Interviewer: The target is an archaeal ASCH domain-containing protein, with this sequence: MVRATPLFMVKKEVFEWIKTGQKTIELRKGKAKAGDHAVFQCGRSILRGEIISKNEGMLSTLLRNLDFKEVIPSANSIEEAIAYIRKLYGTPDGTFTAYRFSLAR

The starting minibinder is: NMDEIQDELNDLLKKQGLTFDEAADMASKELGESELGKQMKKYQEEMASTSDDKKLLDAIAKLLKVIIKFLKANQ

Modelled complex:
């Protein structure tokens, strides 16, 4: 059995939010990937997280059911958080997965 | 270097309209048991099994290079 560790390539701003503990939820398009650990990577910098939970759903539903600032700390509303995510993925149709994590090491 | 690898990857992803996850999934399925596909699986396993940051970064760089090779052949 191959162990799986999702690789989340993130922008510098997002990496710093993770590093400082402001961001504790990562949203990614698609169904939940296997694995209990995640790697967040920005250039030569990495952070490891233990995945606490995975929740699949439509983007807006997920954001209403969680604290959107844990995903996008700079956002002041769900609408701003969605707008930020749209810049990353374009039109946010389809299923997303919310990965709640805690930093390891 | 990792910055150069990521820049090249991001350009290819943008040009082909793919997210990283989509490209990785396509590469895994289409490369299968080819030599490049075996390398991809090897680096994914190395990434999952190491607690050393330097080894992790090396495995990531190698994985990204495989995906870049796949994307270049795909265009």
């Amino acid at each position: 059995m191959v162990r799986a560790t999702p690789l989340f390539m993130v922008k510098k701003e997002v990496f710093e939010w993770i590093k400082t503990g402001q961001k504790t939820i990562e949203l990614r398009k698609g169904k939940a990937k296997a694995g209990d650990h995640a790697v967040f990577q920005c250039g030569r910098s990495i952070l490891r997280g233990e995945i606490i939970s995975k929740n699949e759903g439509m983007l807006s539903t997920l954001l209403r059911n969680l604290d959107f600032k844990e995903v996008i700390p700079s956002a002041n509303s769900i609408e701003e958080a969605i707008a930020y995510i749209r810049k990353l993925y374009g039109t946010p149709d389809g299923t997303f997965t919310a990965y709640r994590f805690s930093l390891a090491r | 270097n990792m910055d150069e690898i990521q820049d090249e990857l991001n350009d290819l992803l943008k040009k082909q309209g793919l997210t990283f996850d989509e490209a990785a999934d396509m590469a895994s399925k289409e490369l299968g048991e080819s030599e490049l596909g075996k390398q991809m699986k090897k680096y994914q396993e190395e990434m999952a099994s190491t607690s050393d940051d330097k080894k992790l970064l090396d495995a990531i760089a190698k994985l990204l290079k495989v995906i870049i090779k796949f994307l270049k052949a795909n265009q």

Designer: All the structures and binding changes here are computed predictions, not measurements.

Interviewer: Does the first candidate, with binder mutations M2I+Q6S+F20M+L64F, gain or lose affinity compared with the start?

Designer: Neither; predicted affinity is about the same, so the start remains the running best. I2 rests against target G43 and R44, S6 hydrogen-bonds to target Q41, and F64 covers target L7, M9 and Q41. Binder D3 also gains a salt bridge to target R44. However, M20 gives up the phenylalanine's packing on target L7 and M9, so gains and losses may cancel.

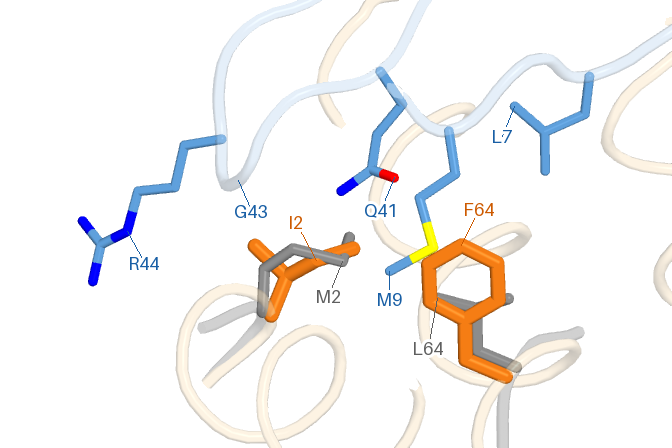
M2I and L64F near target L7, M9, Q41, G43 and R44, with old side chains gray, new ones orange and target residues blue. Each close-up shows one of several predicted models, with close polar atoms joined by dashes; the discussion ignores those that don't recur across predictions.

Interviewer: What consequence does D3E+M47H+A48S+L56M have for binding?

Designer: Predicted binding becomes weaker, and the candidate has no reliable bound position. In the running best, M47 lies against target T5 and L7, A48 against target R3, and L56 against target V39 and I46. Making two of these packing residues more polar could hurt, but no single mutation can be blamed.

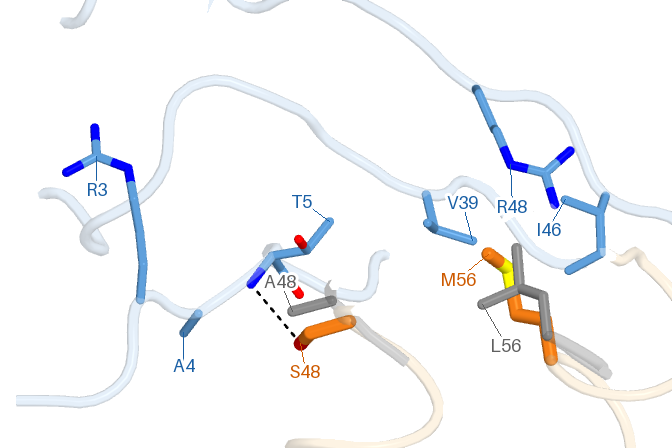
L56M and A48S with target R3, A4, T5, V39, I46 and R48.

Interviewer: Does M2I+Q6M+S28E+S51E make the binder stick better?

Designer: Yes, it improves predicted binding and becomes the running best. Positions 2 and 6 only graze the target beforehand; now I2 packs against target R44 and M6 against target M9, while binder D3 gains a salt bridge to that arginine. Neither new glutamate makes a steady contact, and position 51 loses its backbone hydrogen bond to target R48. A better-seated first helix is the likely benefit, though the four mutations share the credit.

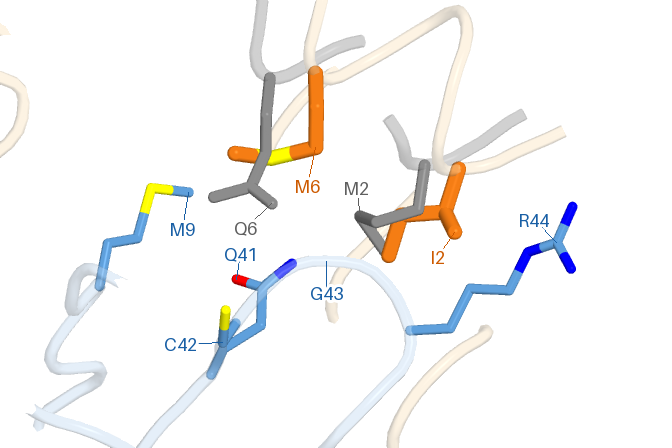
M2I and Q6M beside target M9, Q41, G43 and R44.

Interviewer: With those four carried forward, does E45D+L56F hold the target more tightly?

Designer: Seemingly not; its predicted grip loosens greatly, and its placement becomes uncertain. Beforehand, E45 touches target V2, and L56 fits among target V39, I46 and R48. Aspartate has less reach and a rigid ring may crowd the leucine's site, but either explanation is an inference.

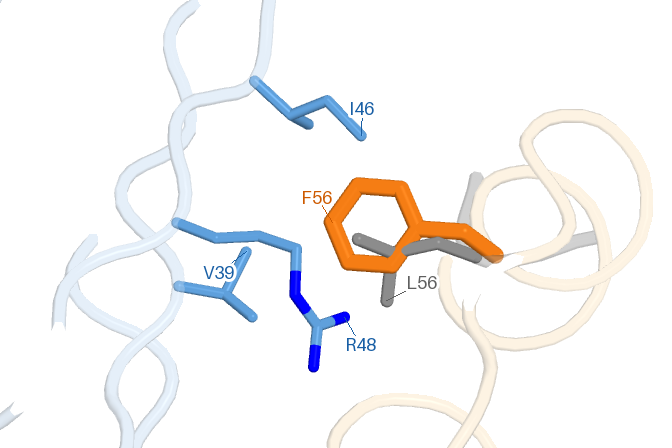
L56F laid onto the earlier design's pose, near target V39, I46 and R48.

Interviewer: Is D21Q tolerated without loss of affinity?

Designer: No, predicted affinity drops. D21, on the binder's second helix, forms a salt bridge with target R28, whereas glutamine only brushes that arginine and target L7, F8 and K33. Glutamine is polar but neutral, so this lone mutation suggests that the negative charge matters.

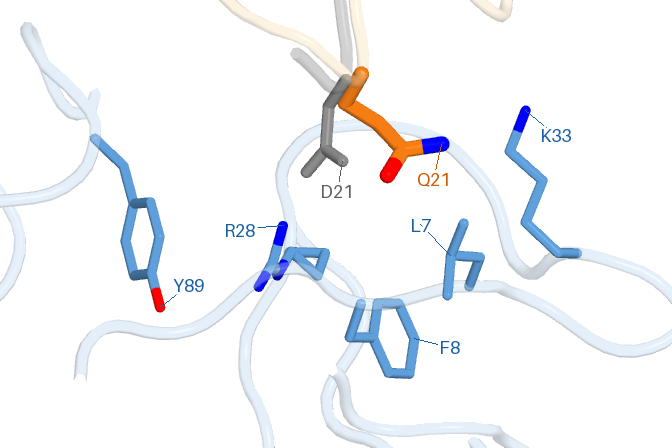
D21Q among target L7, F8, R28, K33 and Y89.

Interviewer: Would M6A+T19I+A48T+I60V be worth keeping?

Designer: No, predicted binding declines sharply, with no dependable arrangement of the complex. Two packing residues shrink together: M6, which meets target M9, and I60, which meets target L7. T19 has no steady contact to lose, and A48 only skims target R3 and T5. The effects of the four mutations cannot be separated.

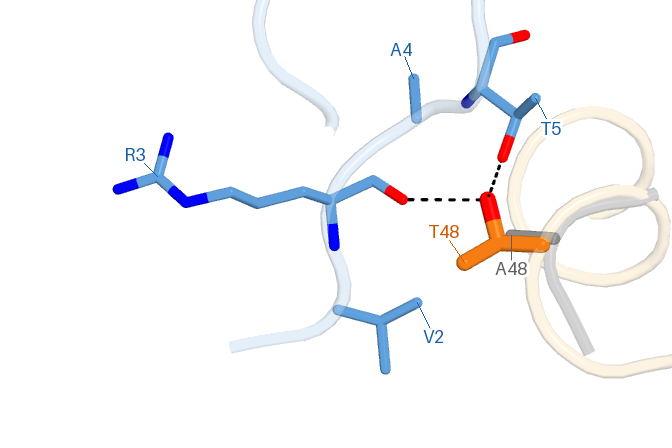
A48T next to target V2, R3, A4 and T5.

Interviewer: Does L9Y+A48L gain or lose affinity against the running best?

Designer: It loses a great deal of predicted affinity, and where it would sit is unclear. Binder L9 normally leans on target M9, while A48 lies at the edge of target R3 and T5. Both replacements are bulkier, so crowding at either site is plausible.

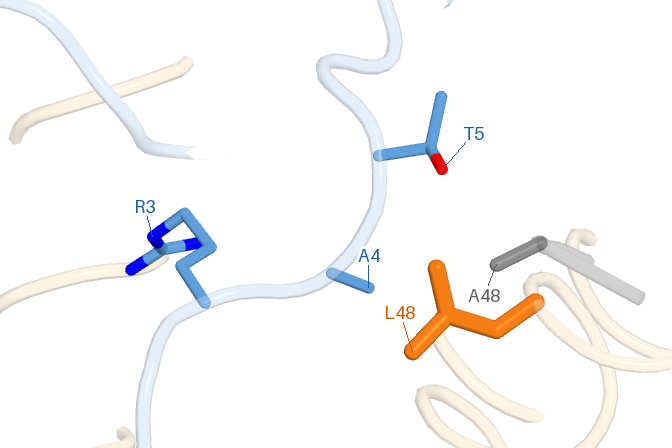
A48L alongside target R3, A4 and T5.

Interviewer: What does L64N do to binding?

Designer: Binding is predicted to become much weaker, and no convincing complex emerges. L64, on the binder's fourth helix, contacts target M9. Asparagine is roughly similar in size, but burying its amide without hydrogen-bond partners is costly. The position probably needs a hydrophobic side chain, for the interface or for the binder's own core.

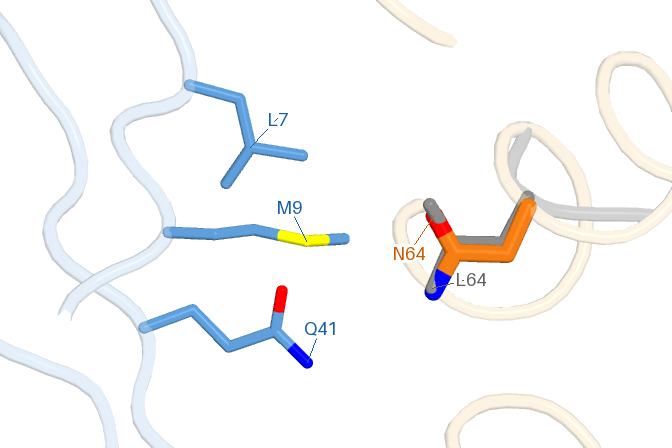
L64N superimposed on the earlier design's pose, with target L7, M9 and Q41.

Interviewer: Does the binder stick better with D3N+D21N+E45P+L56V?

Designer: No, predicted binding is far worse, and the binder cannot be placed with confidence. The asparagines remove the charges that pair with target R44 and R28. Proline may disrupt the third helix where E45 touches target V2, and valine shortens the side chain reaching target V39, I46 and R48. Any of these could contribute.

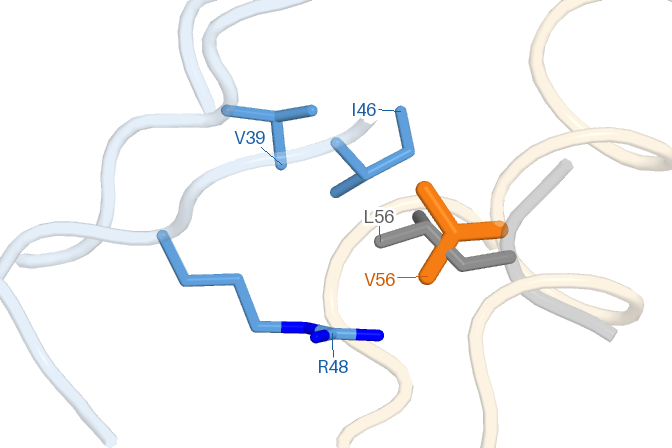
L56V facing target V39, I46 and R48.

Interviewer: Does F20R+D21E+L56A+L64F hold on more tightly?

Designer: Seemingly not; the modelled grip loosens. R20 hydrogen-bonds to the backbone of target L7, but gives up the ring's packing and puts a positive charge near target R28. A56 scarcely reaches target I46 and R48, and binder I2 and L9 lose their packing too. E21 keeps the salt bridge to target R28 and F64 contacts target L7 and M9, apparently without making up the difference.

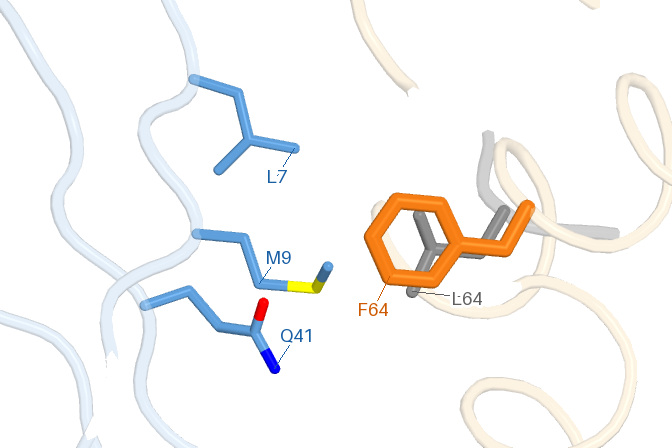
L64F near target L7, M9 and Q41.

Interviewer: Is A24Q+T50V tolerated?

Designer: Yes, and predicted affinity even improves, making this the running best. A24 has no steady contact, but Q24 reaches target P6 and L7 and hydrogen-bonds to the latter's backbone. An amide suits an exposed strand backbone because it can both donate and accept hydrogen bonds.

Position 50 goes from grazing target R48 to bonding with it through the binder's backbone. The third helix also gains contacts with target V2 and A4, although binder L9 leaves target M9. Either mutation, or both, may be responsible.

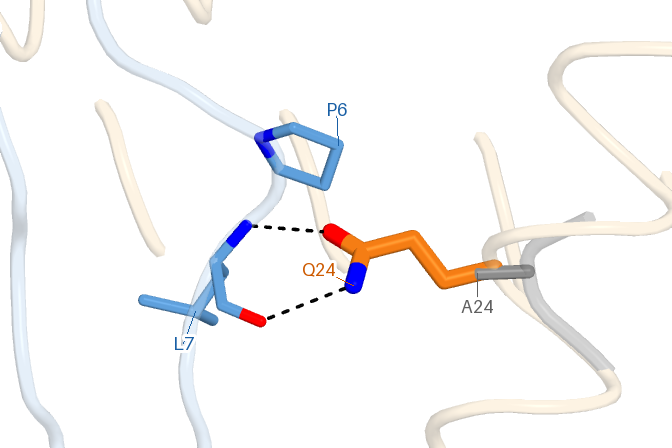
A24Q beside target P6 and L7.

Interviewer: On top of that pair, would L63N be worth adopting?

Designer: No, computed binding falls steeply. L63 packs against target L7, which asparagine hardly touches. Binder Q24 also loses its packing there, and binder Q44 and M47 lose contacts with target A4. The leucine seems to belong to a hydrophobic cluster that holds neighbouring contacts in place.

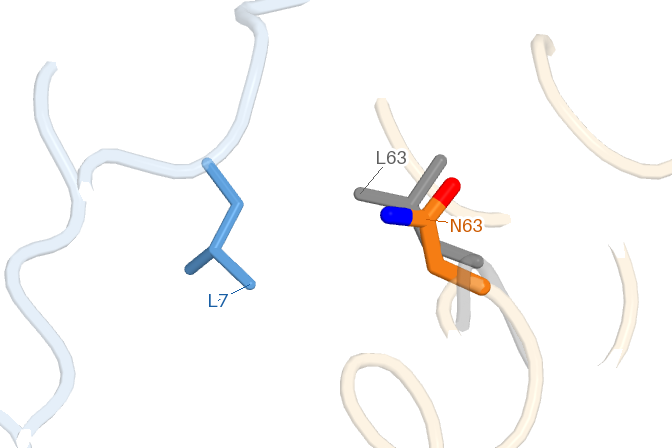
L63N next to target L7.

Interviewer: Does the F20Y candidate gain or lose affinity?

Designer: It loses heavily in predicted affinity. Tyrosine still covers target L7 and M9, and binder L9 regains its contact with target M9. But binder Q24 loses its packing on target P6 and L7, along with its hydrogen bond. The added hydroxyl may disturb that arrangement, so a conservative mutation can keep its own contacts at a neighbour's expense.

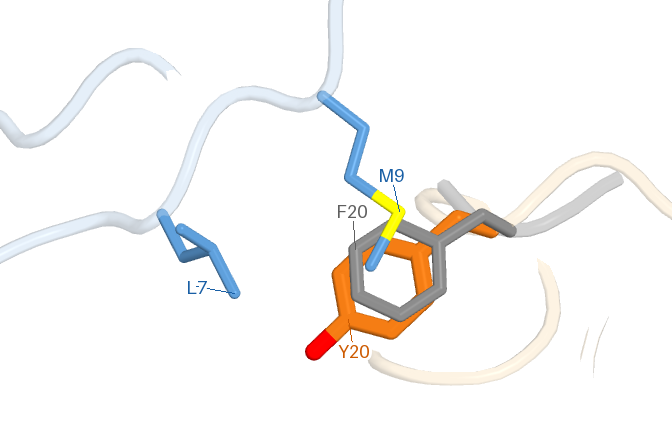
F20Y with target L7 and M9.

Interviewer: What consequence does I60V have on its own?

Designer: Predicted binding becomes stronger, and this is the new running best. Valine keeps the contact with target L7 using one less carbon. Binder Q44 trades its backbone bond with target A4 for one with target T5 and packs against both, while contacts from binder Q24 to target P6 and binder M47 to target A4 lapse. The smaller side chain may let the surfaces settle differently. I60V also appears in M6A+T19I+A48T+I60V, which shows that a losing combination can contain a useful mutation.

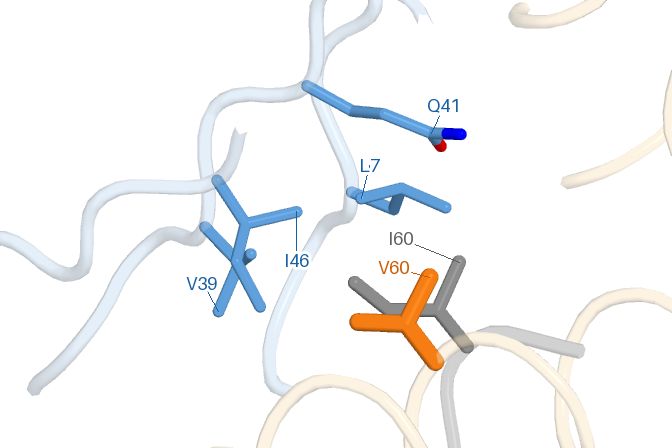
I60V among target L7, V39, Q41 and I46.

Interviewer: With V60 retained, does L64Y make the binder stick better?

Designer: No, it makes predicted binding far worse. Leucine here contacts target L7; tyrosine adds target M9 and Q41, including a hydrogen bond to that glutamine. Yet binder Q24 loses its hold on target L7, and binder Q44 its packing on target A4. The large, polar-tipped ring may shift the binder away from more valuable interactions.

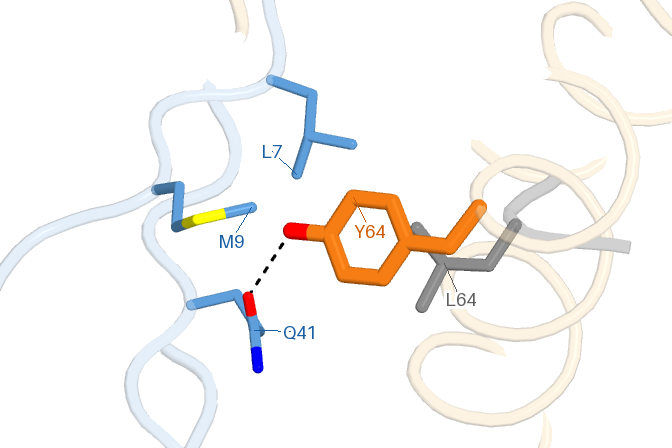
L64Y alongside target L7, M9 and Q41.

Interviewer: Does Q24G+V50L give a tighter hold?

Designer: Seemingly not; the predicted grip is much looser. Glycine has no side chain to pack against target L7 or bond to its backbone, and it tends to destabilize helices. L50 loses the backbone hydrogen bond to target R48, as does binder M47. This fits a role for positions 24 and 50 without showing which matters more.

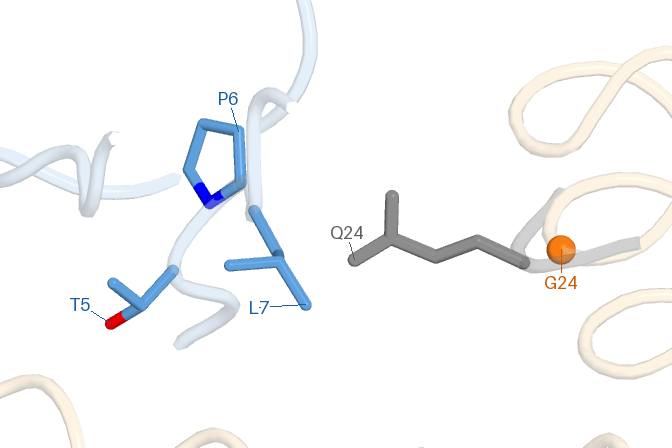
Q24G near target T5, P6 and L7.

Interviewer: Is Q44N tolerated without loss of affinity?

Designer: No, affinity is predicted to fall. Asparagine keeps the contacts with target A4 and T5 and even adds a hydrogen bond to the latter's backbone, so local contacts do not explain the result. Elsewhere, binder Q24 lets go of target L7 and binder A48 of target H37, perhaps because the shorter side chain shifts the fit.

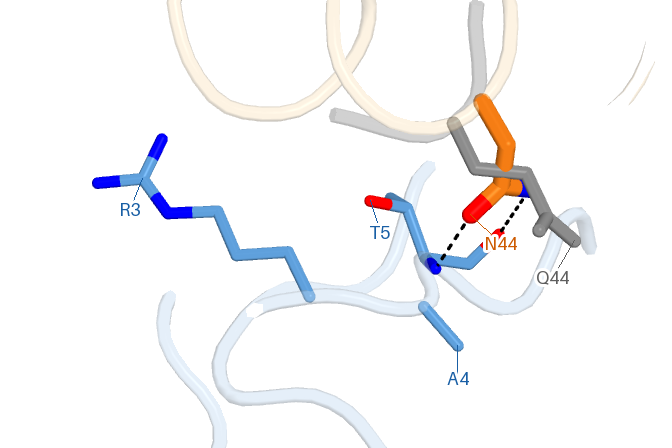
Q44N beside target R3, A4 and T5.

Interviewer: Would E28D+E46Q+M47E+L63F be worth keeping?

Designer: No, modelled binding declines greatly. The shorter D28 loses the salt bridge that E28 now makes with target K33. E47 gives up methionine's packing on target T5 and V39 and its backbone bond to target R48, plausibly because a charge suits that surface poorly. F63 still meets target L7, and position 46 has little contact to lose. Positions 28 and 47 are the likelier causes, though neither is isolated.

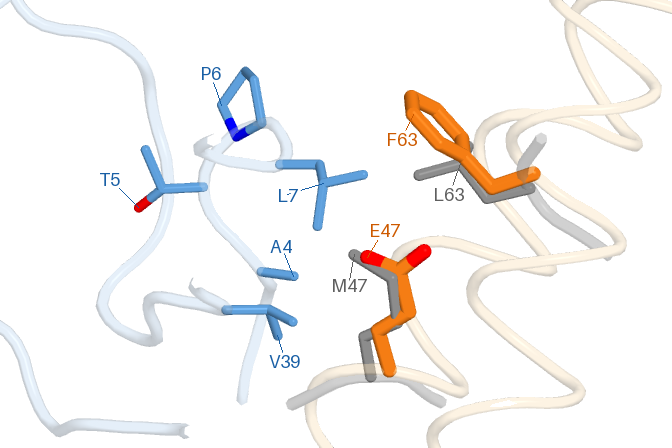
M47E and L63F with target A4, T5, P6, L7 and V39.

Interviewer: Does Q44R gain or lose affinity?

Designer: It loses predicted affinity. Arginine still touches target A4, but no longer packs on target T5, and bonds to it through the side chain instead of the binder's backbone. New contacts from binder V60 and L64 apparently do not compensate. Together with Q44N, this suggests that glutamine has a suitable length here.

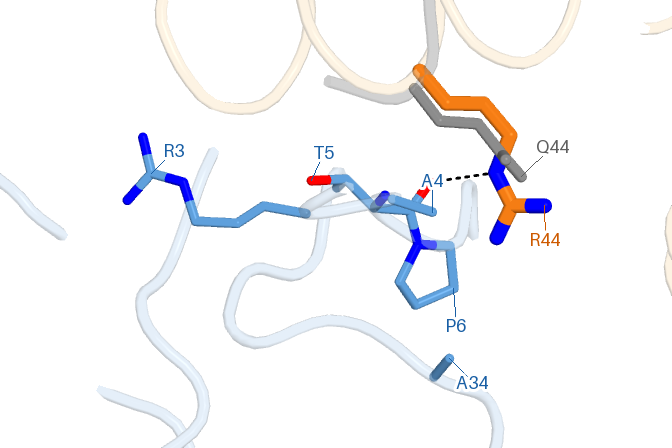
Q44R near target R3, A4, T5, P6 and A34.

Interviewer: Which design is the best overall?

Designer: The one carrying M2I+Q6M+A24Q+S28E+T50V+S51E+I60V. It is predicted to bind far better than the start, with a confidently modelled interface. Its sequence is: NIDEIMDELNDLLKKQGLTFDEAQDMAEKELGESELGKQMKKYQEEMASVEDDKKLLDAVAKLLKVIIKFLKANQ

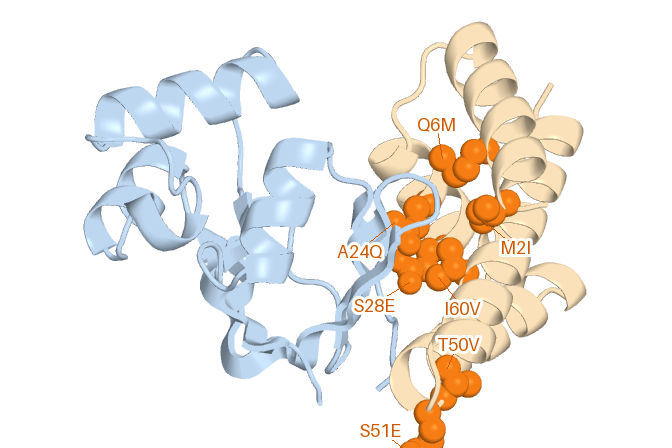
The whole final complex, with the target pale blue, the binder pale orange and side chains that differ from the start as orange spheres.

Interviewer: What does this target want from a binder?

Designer: The predictions favor a close-fitting hydrophobic cover over target L7 and M9, made by binder M6, F20, V60, L63 and L64. Beside it, they favor glutamine at binder position 24, bonding to the backbone of target L7; several losing candidates give up that bond. Binder Q44 and M47 hold the region around target T5, binder L56 and L57 cover target I46, and the binder's backbone at 47 and 50 engages target R48.

Around this centre, the predictions favor acidic side chains facing the target's basic ones: binder D3 with target R44, binder D21 with target R28, and binder D25 and E28 with target K33. Only D21 has support from a single mutation.

They disfavor asparagine at binder positions 63 and 64, tyrosine at 20 and 64, loss of the charge at 21, and asparagine or arginine at 44. Changes at 47 and 56 also warrant caution, though that evidence comes only from combinations. A new contact is best judged together with what it costs elsewhere in the interface.